The surface this nanobody covers on its target, a bacterial MmcQ/YjbR family DNA-binding protein, is made of several strands, their neighbouring loops and a helical stretch.

Target sequence: MTADEFRNLALELPGAEERSHMDHPDFRVGGKIFATLGPGEEWGMVKLTPDQQATFVEAEPEAFEPVKGGWGLKGATRVNLDTAREPGVVRALDAAWRNTAPKSLIQKYDRR

Starting nanobody: EVQLVESGGGLVQAGGSLRLSCVASGIDFSEADLAWYRQPPGNERDWVATIVDDTINYADSVKGRFTVSRDNAKNTLYLQMNSLEPEDTATYYCWDYDENIWGQGTLVTVSS

Predicted starting complex, target first:
Amino acid sequence: MTADEFRNLALELPGAEERSHMDHPDFRVGGKIFATLGPGEEWGMVKLTPDQQATFVEAEPEAFEPVKGGWGLKGATRVNLDTAREPGVVRALDAAWRNTAPKSLIQKYDRR
Amino acid sequence: EVQLVESGGGLVQAGGSLRLSCVASGIDFSEADLAWYRQPPGNERDWVATIVDDTINYADSVKGRFTVSRDNAKNTLYLQMNSLEPEDTATYYCWDYDENIWGQGTLVTVSS
Repeated sequence: MTADEFRNLALELPGAEERSHMDHPDFRVGGKIFATLGPGEEWGMVKLTPDQQATFVEAEPEAFEPVKGGWGLKGATRVNLDTAREPGVVRALDAAWRNTAPKSLIQKYDRR
Repeated sequence: EVQLVESGGGLVQAGGSLRLSCVASGIDFSEADLAWYRQPPGNERDWVATIVDDTINYADSVKGRFTVSRDNAKNTLYLQMNSLEPEDTATYYCWDYDENIWGQGTLVTVSS
């Protein structure tokens, strides 16, 4: 998928806002980051739990991998945009959003 | 506002040493999870080292040659680079994981 497709999917989530500092966009809900686009928009990142990350990496190892350097152990997950498919990315973004969004917003979203 | 500023780059002969600095402002530096990355010319930005919860991790390509340290009184993260090789030629960046803030980079050129 393209970086613009990833961006659009992230922004469809309730309360999602894009911030960009020096061409490094991130996507926030309640002021906290749940996803980013990396430098040059060649890859994305989603903030998953370690258990969620394991599930995504097992299911689509060509699209999802742990972020290097110890943050992968906390669940930070790189999205390889060239190989990522929309259904998997939608699920990953939803999970990251749910990990980050205020509980009241999640409850409103689920009741719709 | 969070800012990260790298310095200490330059031209050095193979086998030489450089010490890079990353000065941080606008964050609680002693609690920050920070990294060094590098981008070789024409290539993707690669992980070099991290400090996460006072645990330091290194990429295999730099283990034993590079050392991360920090000075909380100066809000500064250091990268001591020894036994430099031409393959270490890159722009070096520091990154704040929680804020998704990158520095502007400092260029290191290692001549053979």

All structures and binding effects here are computed, not measured. Numbering runs sequentially along each chain, without an antibody scheme. Every swap is in the binder, whose recognition loops are CDR1, CDR2 and CDR3. Each round is built on and compared with the reference, the best design so far. The first reference is the starting nanobody, which has no reliable placement on the target.

## Round 1

Does Asp33Asn + Thr50Ser + Tyr97Phe + Glu99Gly compromise recognition of the target?

Result: No, predicted recognition improves, and this becomes the reference. The binder now settles into place, with Asn33 in CDR1 against target Trp71 and Ser50 in CDR2 hydrogen-bonded to the backbone of target Gly69. In CDR3, Phe97 nestles among target Met45, Lys47, Trp71 and Ala76, while the Gly99 backbone bonds to target Arg28. No single swap can take the credit.

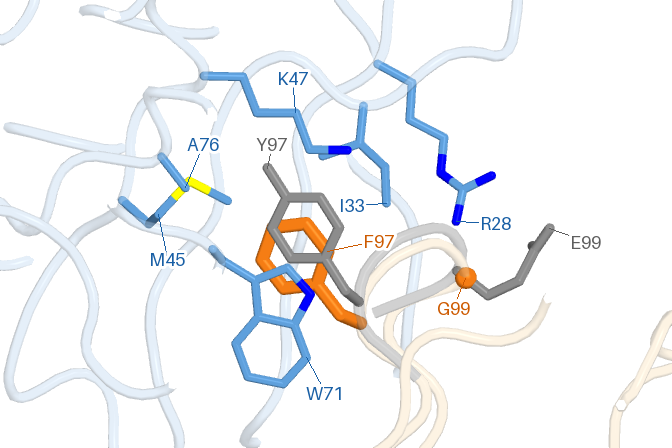
Tyr97Phe + Glu99Gly near target Arg28, Met45 and Trp71, with old side chains gray, new ones orange and target residues blue. In every panel, a dashed line is a polar contact in that particular model; the description keeps to bonds found in a majority of the models.

## Round 2

Does binding get worse or better with Ser50Phe + Asn100Tyr?

Result: Much worse, the prediction says. In the reference, Asn100 in CDR3 hydrogen-bonds to target Asp26 and the backbone of target His24, and Ser50 bonds to target Gly69. The variant has no dependable placement, perhaps because large rings cannot reproduce these close polar contacts.

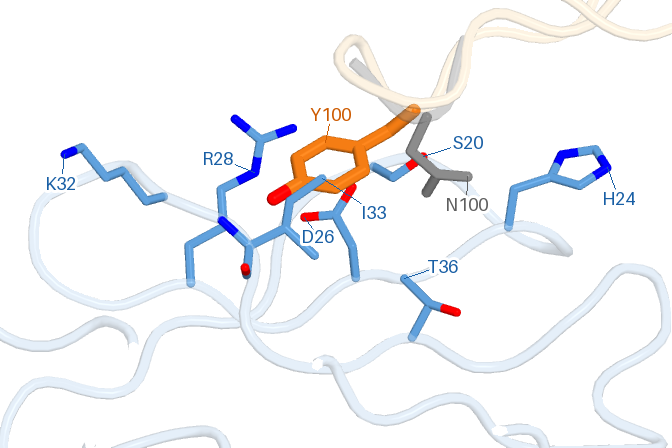
Asn100Tyr overlaid on the reference pose, near target His24 and Asp26.

## Round 3

In which direction does Phe97Leu + Asp98Trp move binding?

Result: Sharply downward, as modelled. These CDR3 swaps remove the ring lying against target Met45 and Trp71 and add bulk where Asp98 only grazes target Ile33. No convincing complex emerges, and either swap could be responsible.

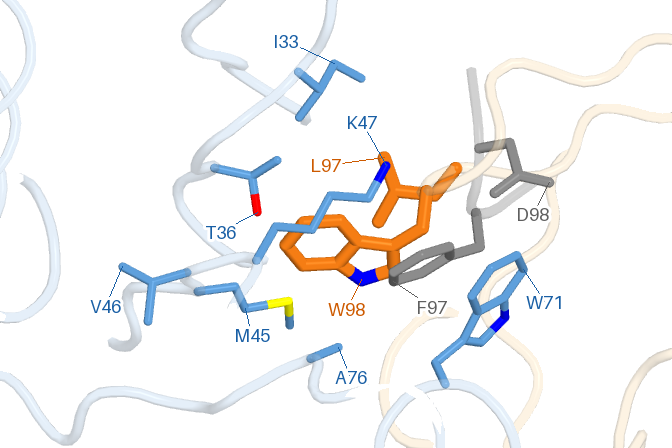
Phe97Leu + Asp98Trp near target Ile33, Met45 and Trp71.

## Round 4

How does Asn33Phe + Asn57Gln change affinity for the target?

Result: It lowers predicted affinity. Asn33 rests on target Trp71, and Asn57 in CDR2 brushes target Gly69 and Gly70. Both replacements are larger and may crowd the site, but the variant's position is too uncertain to tell.

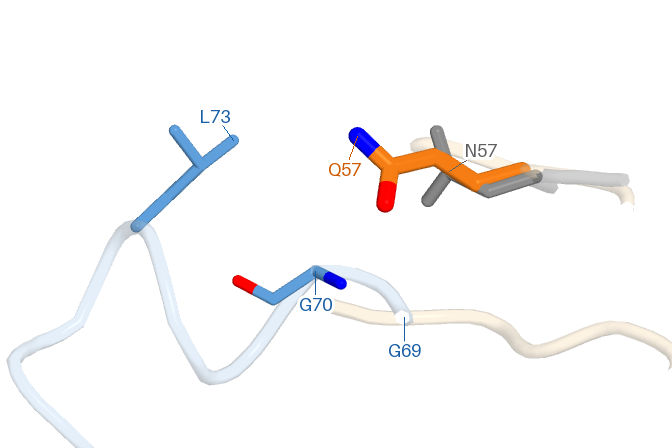
Asn57Gln beside target Gly69, Gly70 and Leu73.

## Round 5

Does Asn33Tyr + Asp53Trp + Phe97Val + Asn100His compromise recognition?

Result: Yes, predicted recognition suffers badly. The swaps replace two residues touching target Trp71, the hydrogen-bonding Asn100, and Asp53 in CDR2, which forms a salt bridge with target Lys74. The binder no longer docks reliably, with too much altered to isolate a cause.

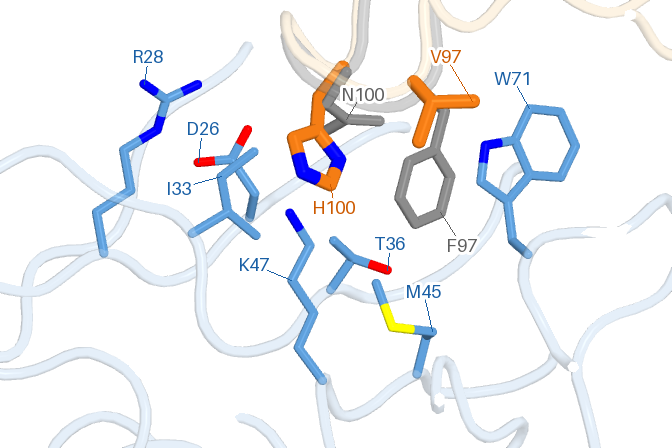
Phe97Val + Asn100His overlaid on the reference pose, near target Asp26, Met45 and Trp71.

## Round 6

Is binding worse or better with Leu34Ile + Asn57Ser + Phe97Ser + Asp98Phe?

Result: It is expected to be far worse, and no clear placement remains. Binder Leu34, Asn57 and Asp98 make only glancing contacts, whereas Phe97 covers a largely nonpolar patch. A small polar serine plausibly suits that patch poorly, though the other swaps may contribute.

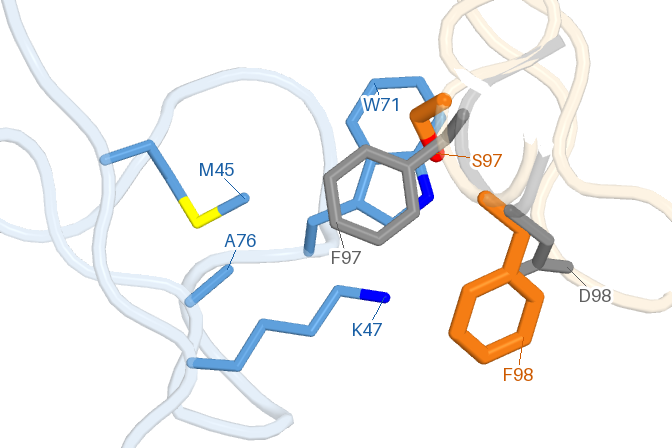
Phe97Ser + Asp98Phe overlaid on the reference pose, near target Met45, Lys47 and Trp71.

## Round 7

Which way does binding shift with Asp53Trp + Phe97Asp?

Result: Predicted binding falls steeply. One swap removes the charge paired with target Lys74, and the other puts a charge where a ring meets target Met45 and Trp71. Burying a carboxylate is generally costly, so either could explain why the binder finds no settled position.

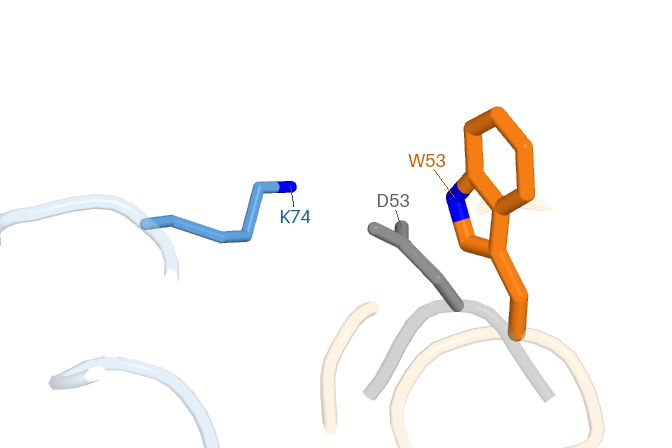
Asp53Trp overlaid on the reference pose, beside target Lys74.

## Round 8

What does Leu34Arg + Asp98Tyr do to affinity?

Result: It greatly lowers computed affinity and leaves the docking uncertain. Leu34 in CDR1 only skims target Trp71, as Asp98 does target Ile33. Such light contacts do not explain so large a loss.

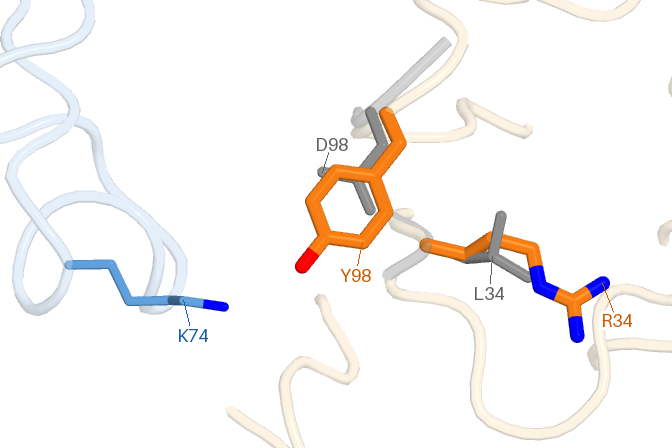
Leu34Arg + Asp98Tyr overlaid on the reference pose, with target Lys74.

## Round 9

Does Asn33Asp + Asn57Tyr compromise recognition?

Result: No, modelled recognition improves, and both swaps are kept. The restored Asp33 stays against target Trp71 and adds a salt bridge to target Lys74, against which binder Asp53 now also packs. Tyr57 lies across target Gly69, Gly70 and Leu73, where asparagine hardly reaches. Charge pairing and fuller coverage may both help.

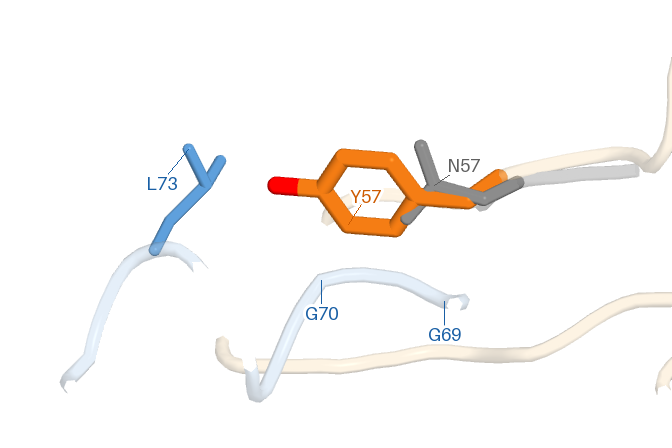
Asn57Tyr beside target Gly69, Gly70 and Leu73.

## Round 10

Does binding get worse or better with Trp95Leu?

Result: Better, by prediction, so Leu95 joins the reference. Trp95 in CDR3 leans on target Trp71, while leucine has no lasting target contact, and binder Phe97 loses its contact with target Lys47. This single swap earns the credit, but the contacts do not explain the gain.

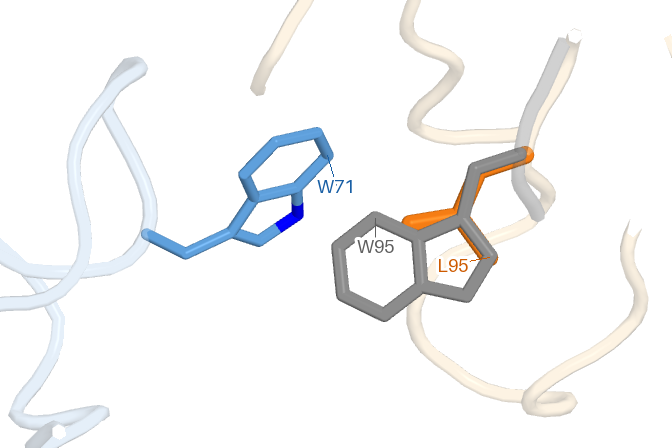
Trp95Leu beside target Trp71.

## Round 11

In which direction does Asn100Thr move binding?

Result: Far downward in the prediction, with no trustworthy placement left. Asparagine's amide can both donate and accept hydrogen bonds, and here Asn100 engages target Asp26 and the backbone of target His24. Threonine is polar too, but shorter and branched, and probably cannot reach both partners.

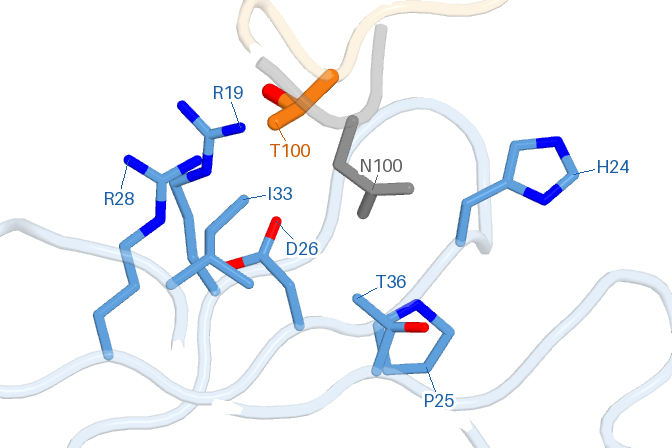
Asn100Thr overlaid on the reference pose, near target His24 and Asp26.

## Round 12

How does Ser50Asp + Phe97Met change affinity?

Result: It raises predicted affinity, and both swaps carry forward. Position 50 shifts its hydrogen bond from the backbone of target Gly69 to that of Gly70, where a helix begins and exposed amides may welcome a carboxylate. Met97 keeps target Trp71 but gives up Met45 and Ala76. Binder Asp33, Ala35 and Val52 come off target Trp71, and Val52 meets target Lys74. Which swap helps is unresolved.

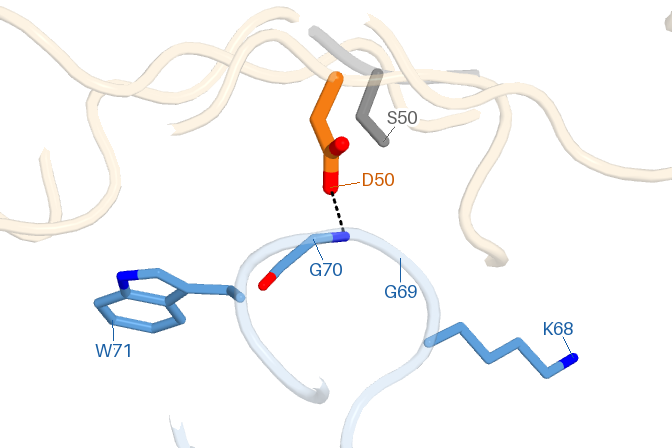
Ser50Asp beside target Gly69, Gly70 and Trp71.

## Round 13

Does Tyr57Ser + Ile101Lys compromise recognition?

Result: Yes, predicted recognition declines. Ser57 loses tyrosine's hold on target Gly70 and Leu73, while Lys101 in CDR3 touches target His21 as isoleucine does. Binder Asp33, Ala35 and Val52 return to target Trp71, apparently without compensating. The shorter side chain at 57 is a plausible cause, though the new charge may matter too.

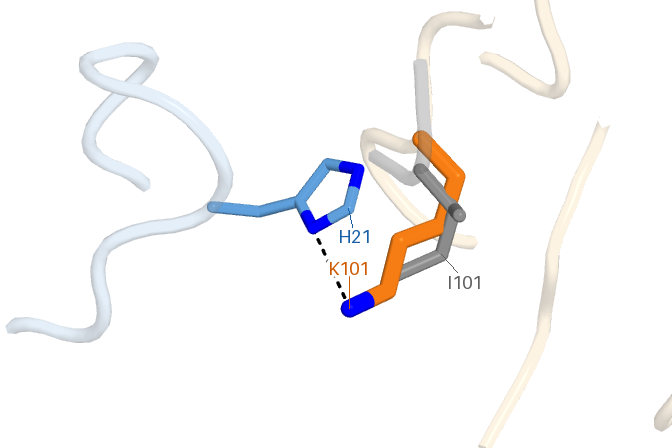
Ile101Lys beside target His21.

## Round 14

Is binding worse or better with Asp50Thr + Leu95Trp + Met97Phe + Gly99Asp?

Result: Much worse, as computed. Thr50, Trp95 and Phe97 all press on target Trp71, and Asp99 retains the backbone bond to target Arg28. However, position 50 bonds to target Gly69 instead of Gly70, and binder framework residues Glu44 and Asp46 lose their salt bridges to target Arg78 and Lys68. The extra packing seems not to repay these changes.

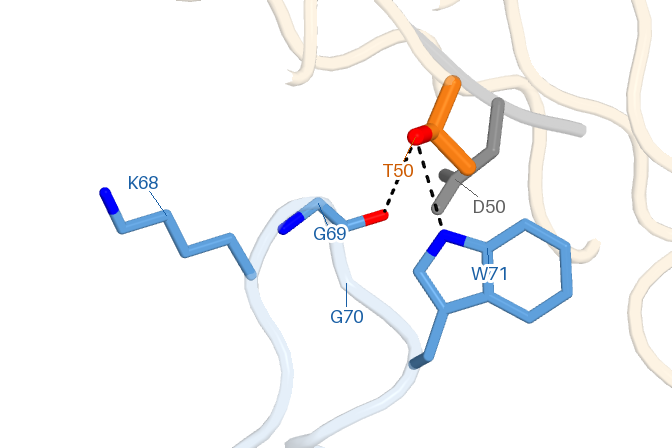
Asp50Thr near target Lys68, Gly69, Gly70 and Trp71.

## Round 15

Which way does binding shift with Met97Tyr + Gly99Glu?

Result: Predicted binding stays about level, so the reference stands. Tyr97 takes over the contact with target Trp71, which binder Asp33 also regains. Glu99 still bonds to target Arg28 through its backbone, which may be why a different side chain is tolerated.

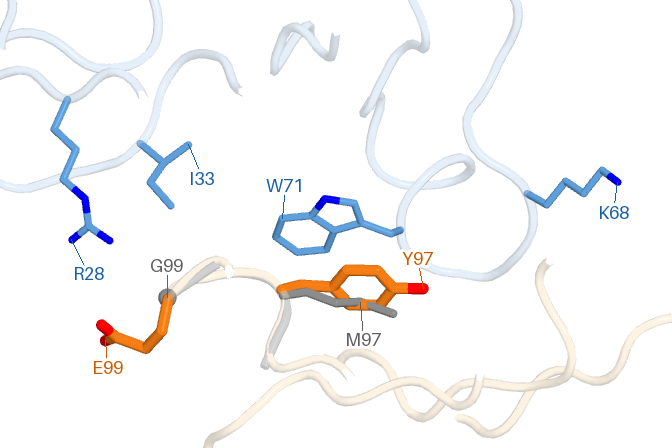
Met97Tyr + Gly99Glu near target Arg28 and Trp71.

## Round 16

What does Asp53Tyr + Gly99Ser do to affinity?

Result: It lowers expected affinity considerably. Tyr53 still touches target Lys74 but cannot form a salt bridge, and binder Asp98 loses its own with target Lys47. Since Ser99 preserves the backbone bond to target Arg28, lost charge pairing is the likelier explanation.

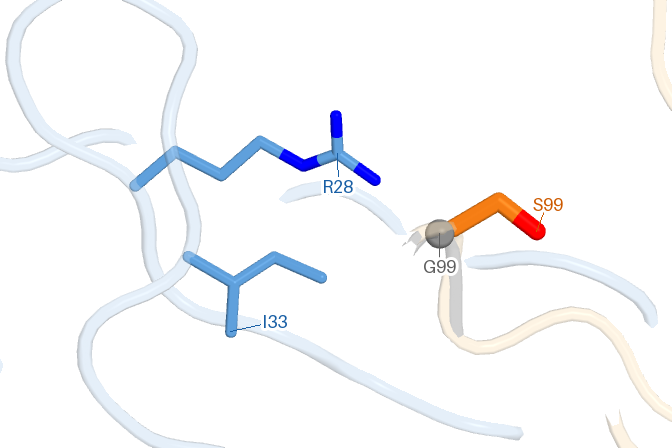
Gly99Ser near target Arg28 and Ile33.

## Round 17

Does Val52Gln + Tyr57Ser compromise recognition?

Result: Yes, severely, in the prediction. Gln52 in CDR2 keeps valine's contacts with target Gly70 and Lys74 and adds hydrogen bonds to both. Yet Ser57 lets go of target Leu73 and scarcely reaches Gly70, while binder Asp50 and Asp53 lose packing against target Gly69 and Lys74. The new bonds apparently cannot offset a looser fit.

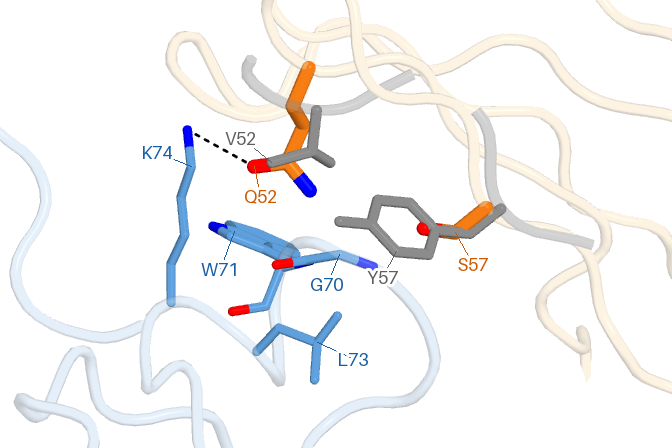
Val52Gln + Tyr57Ser near target Gly70, Leu73 and Lys74.

## Round 18

Does binding get worse or better with Tyr57Arg + Gly99Ile?

Result: Better, as modelled, and this becomes the reference. Arg57 covers target Gly70 and Leu73 as tyrosine does, suggesting that reach matters more than a ring. Ile99 keeps the backbone bond to target Arg28. Binder Asp33, Ala35 and Val52 regain target Trp71, although Val52 leaves target Lys74 and Asp98 loses its bridge to target Lys47. Either swap could supply the gain.

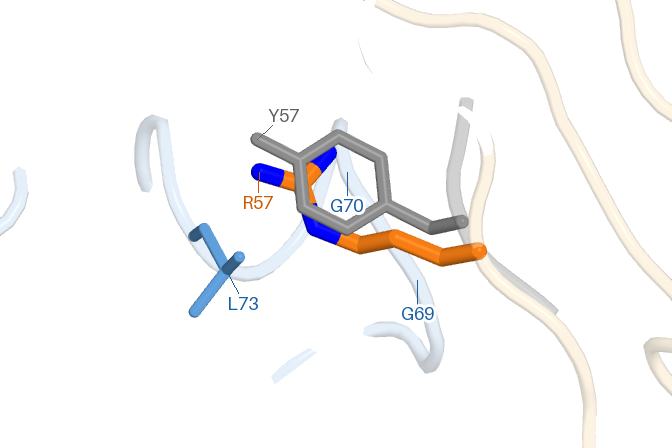
Tyr57Arg beside target Gly69, Gly70 and Leu73.

## Round 19

In which direction does Asp50Glu move binding?

Result: Strongly downward, by prediction. Glu50 keeps aspartate's charge and its contacts with target Gly69 and Gly70, and binder Asp33 gains a hydrogen bond to target Trp71. But binder Ala35, Asp53 and Arg57 lose packing against target Trp71, Lys74 and Leu73, respectively. One extra methylene probably nudges the binder away from the helix.

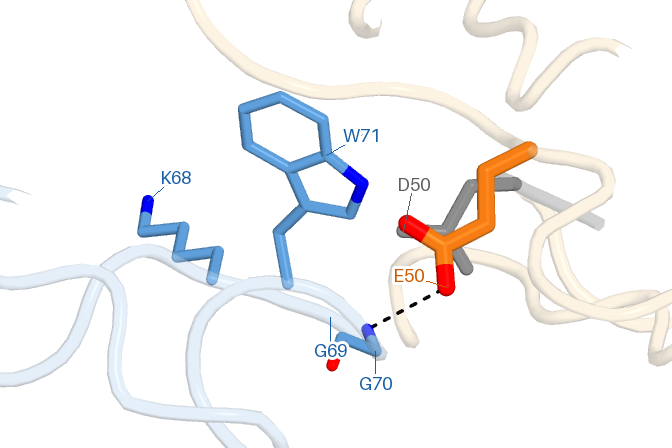
Asp50Glu beside target Gly69, Gly70 and Trp71.

## What this target wants

The best design comes from round 18 and is predicted to bind far better than the start, from which it differs by Thr50Asp + Asn57Arg + Trp95Leu + Tyr97Met + Glu99Ile.

Final nanobody: EVQLVESGGGLVQAGGSLRLSCVASGIDFSEADLAWYRQPPGNERDWVADIVDDTIRYADSVKGRFTVSRDNAKNTLYLQMNSLEPEDTATYYCLDMDINIWGQGTLVTVSS

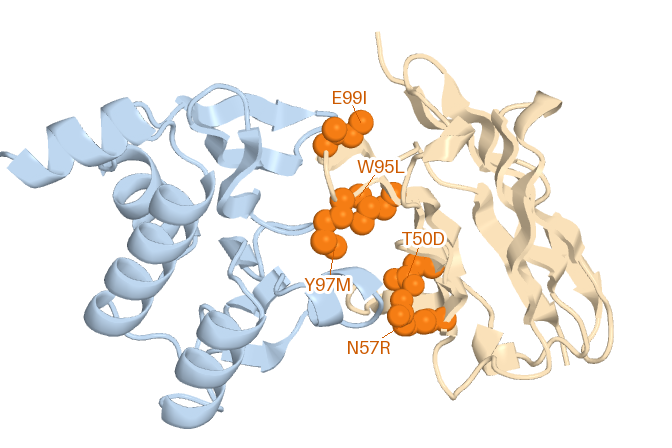
The final complex, with the target pale blue, the binder pale orange and side chains that differ from the start as orange spheres.

Around the target's helix, the predictions favor aspartates at binder positions 33 and 53 to pair with target Lys74, another at 50 to bond with the backbone of target Gly70, and a long side chain at 57, arginine or tyrosine, to reach target Leu73. Target Trp71 is the hub, surrounded by binder Asp33, Ala35, Val52, Met97 and Asp98.

In CDR3, they favor asparagine at 100 for target His24 and Asp26, leucine over tryptophan at 95, and methionine or an aromatic ring at 97. Position 99 holds target Arg28 through its backbone and accepts several side chains. The framework contributes too, with Glu44 and Asp46 pairing with target Arg78 and Lys68.

The clearest things to avoid are the seemingly mild Asn100Thr and Asp50Glu, each enough alone to cut predicted binding sharply. Aromatics at 53 or 98, serine at 57, and leucine, valine, serine or aspartate at 97 also fare poorly, though they appear only alongside other swaps.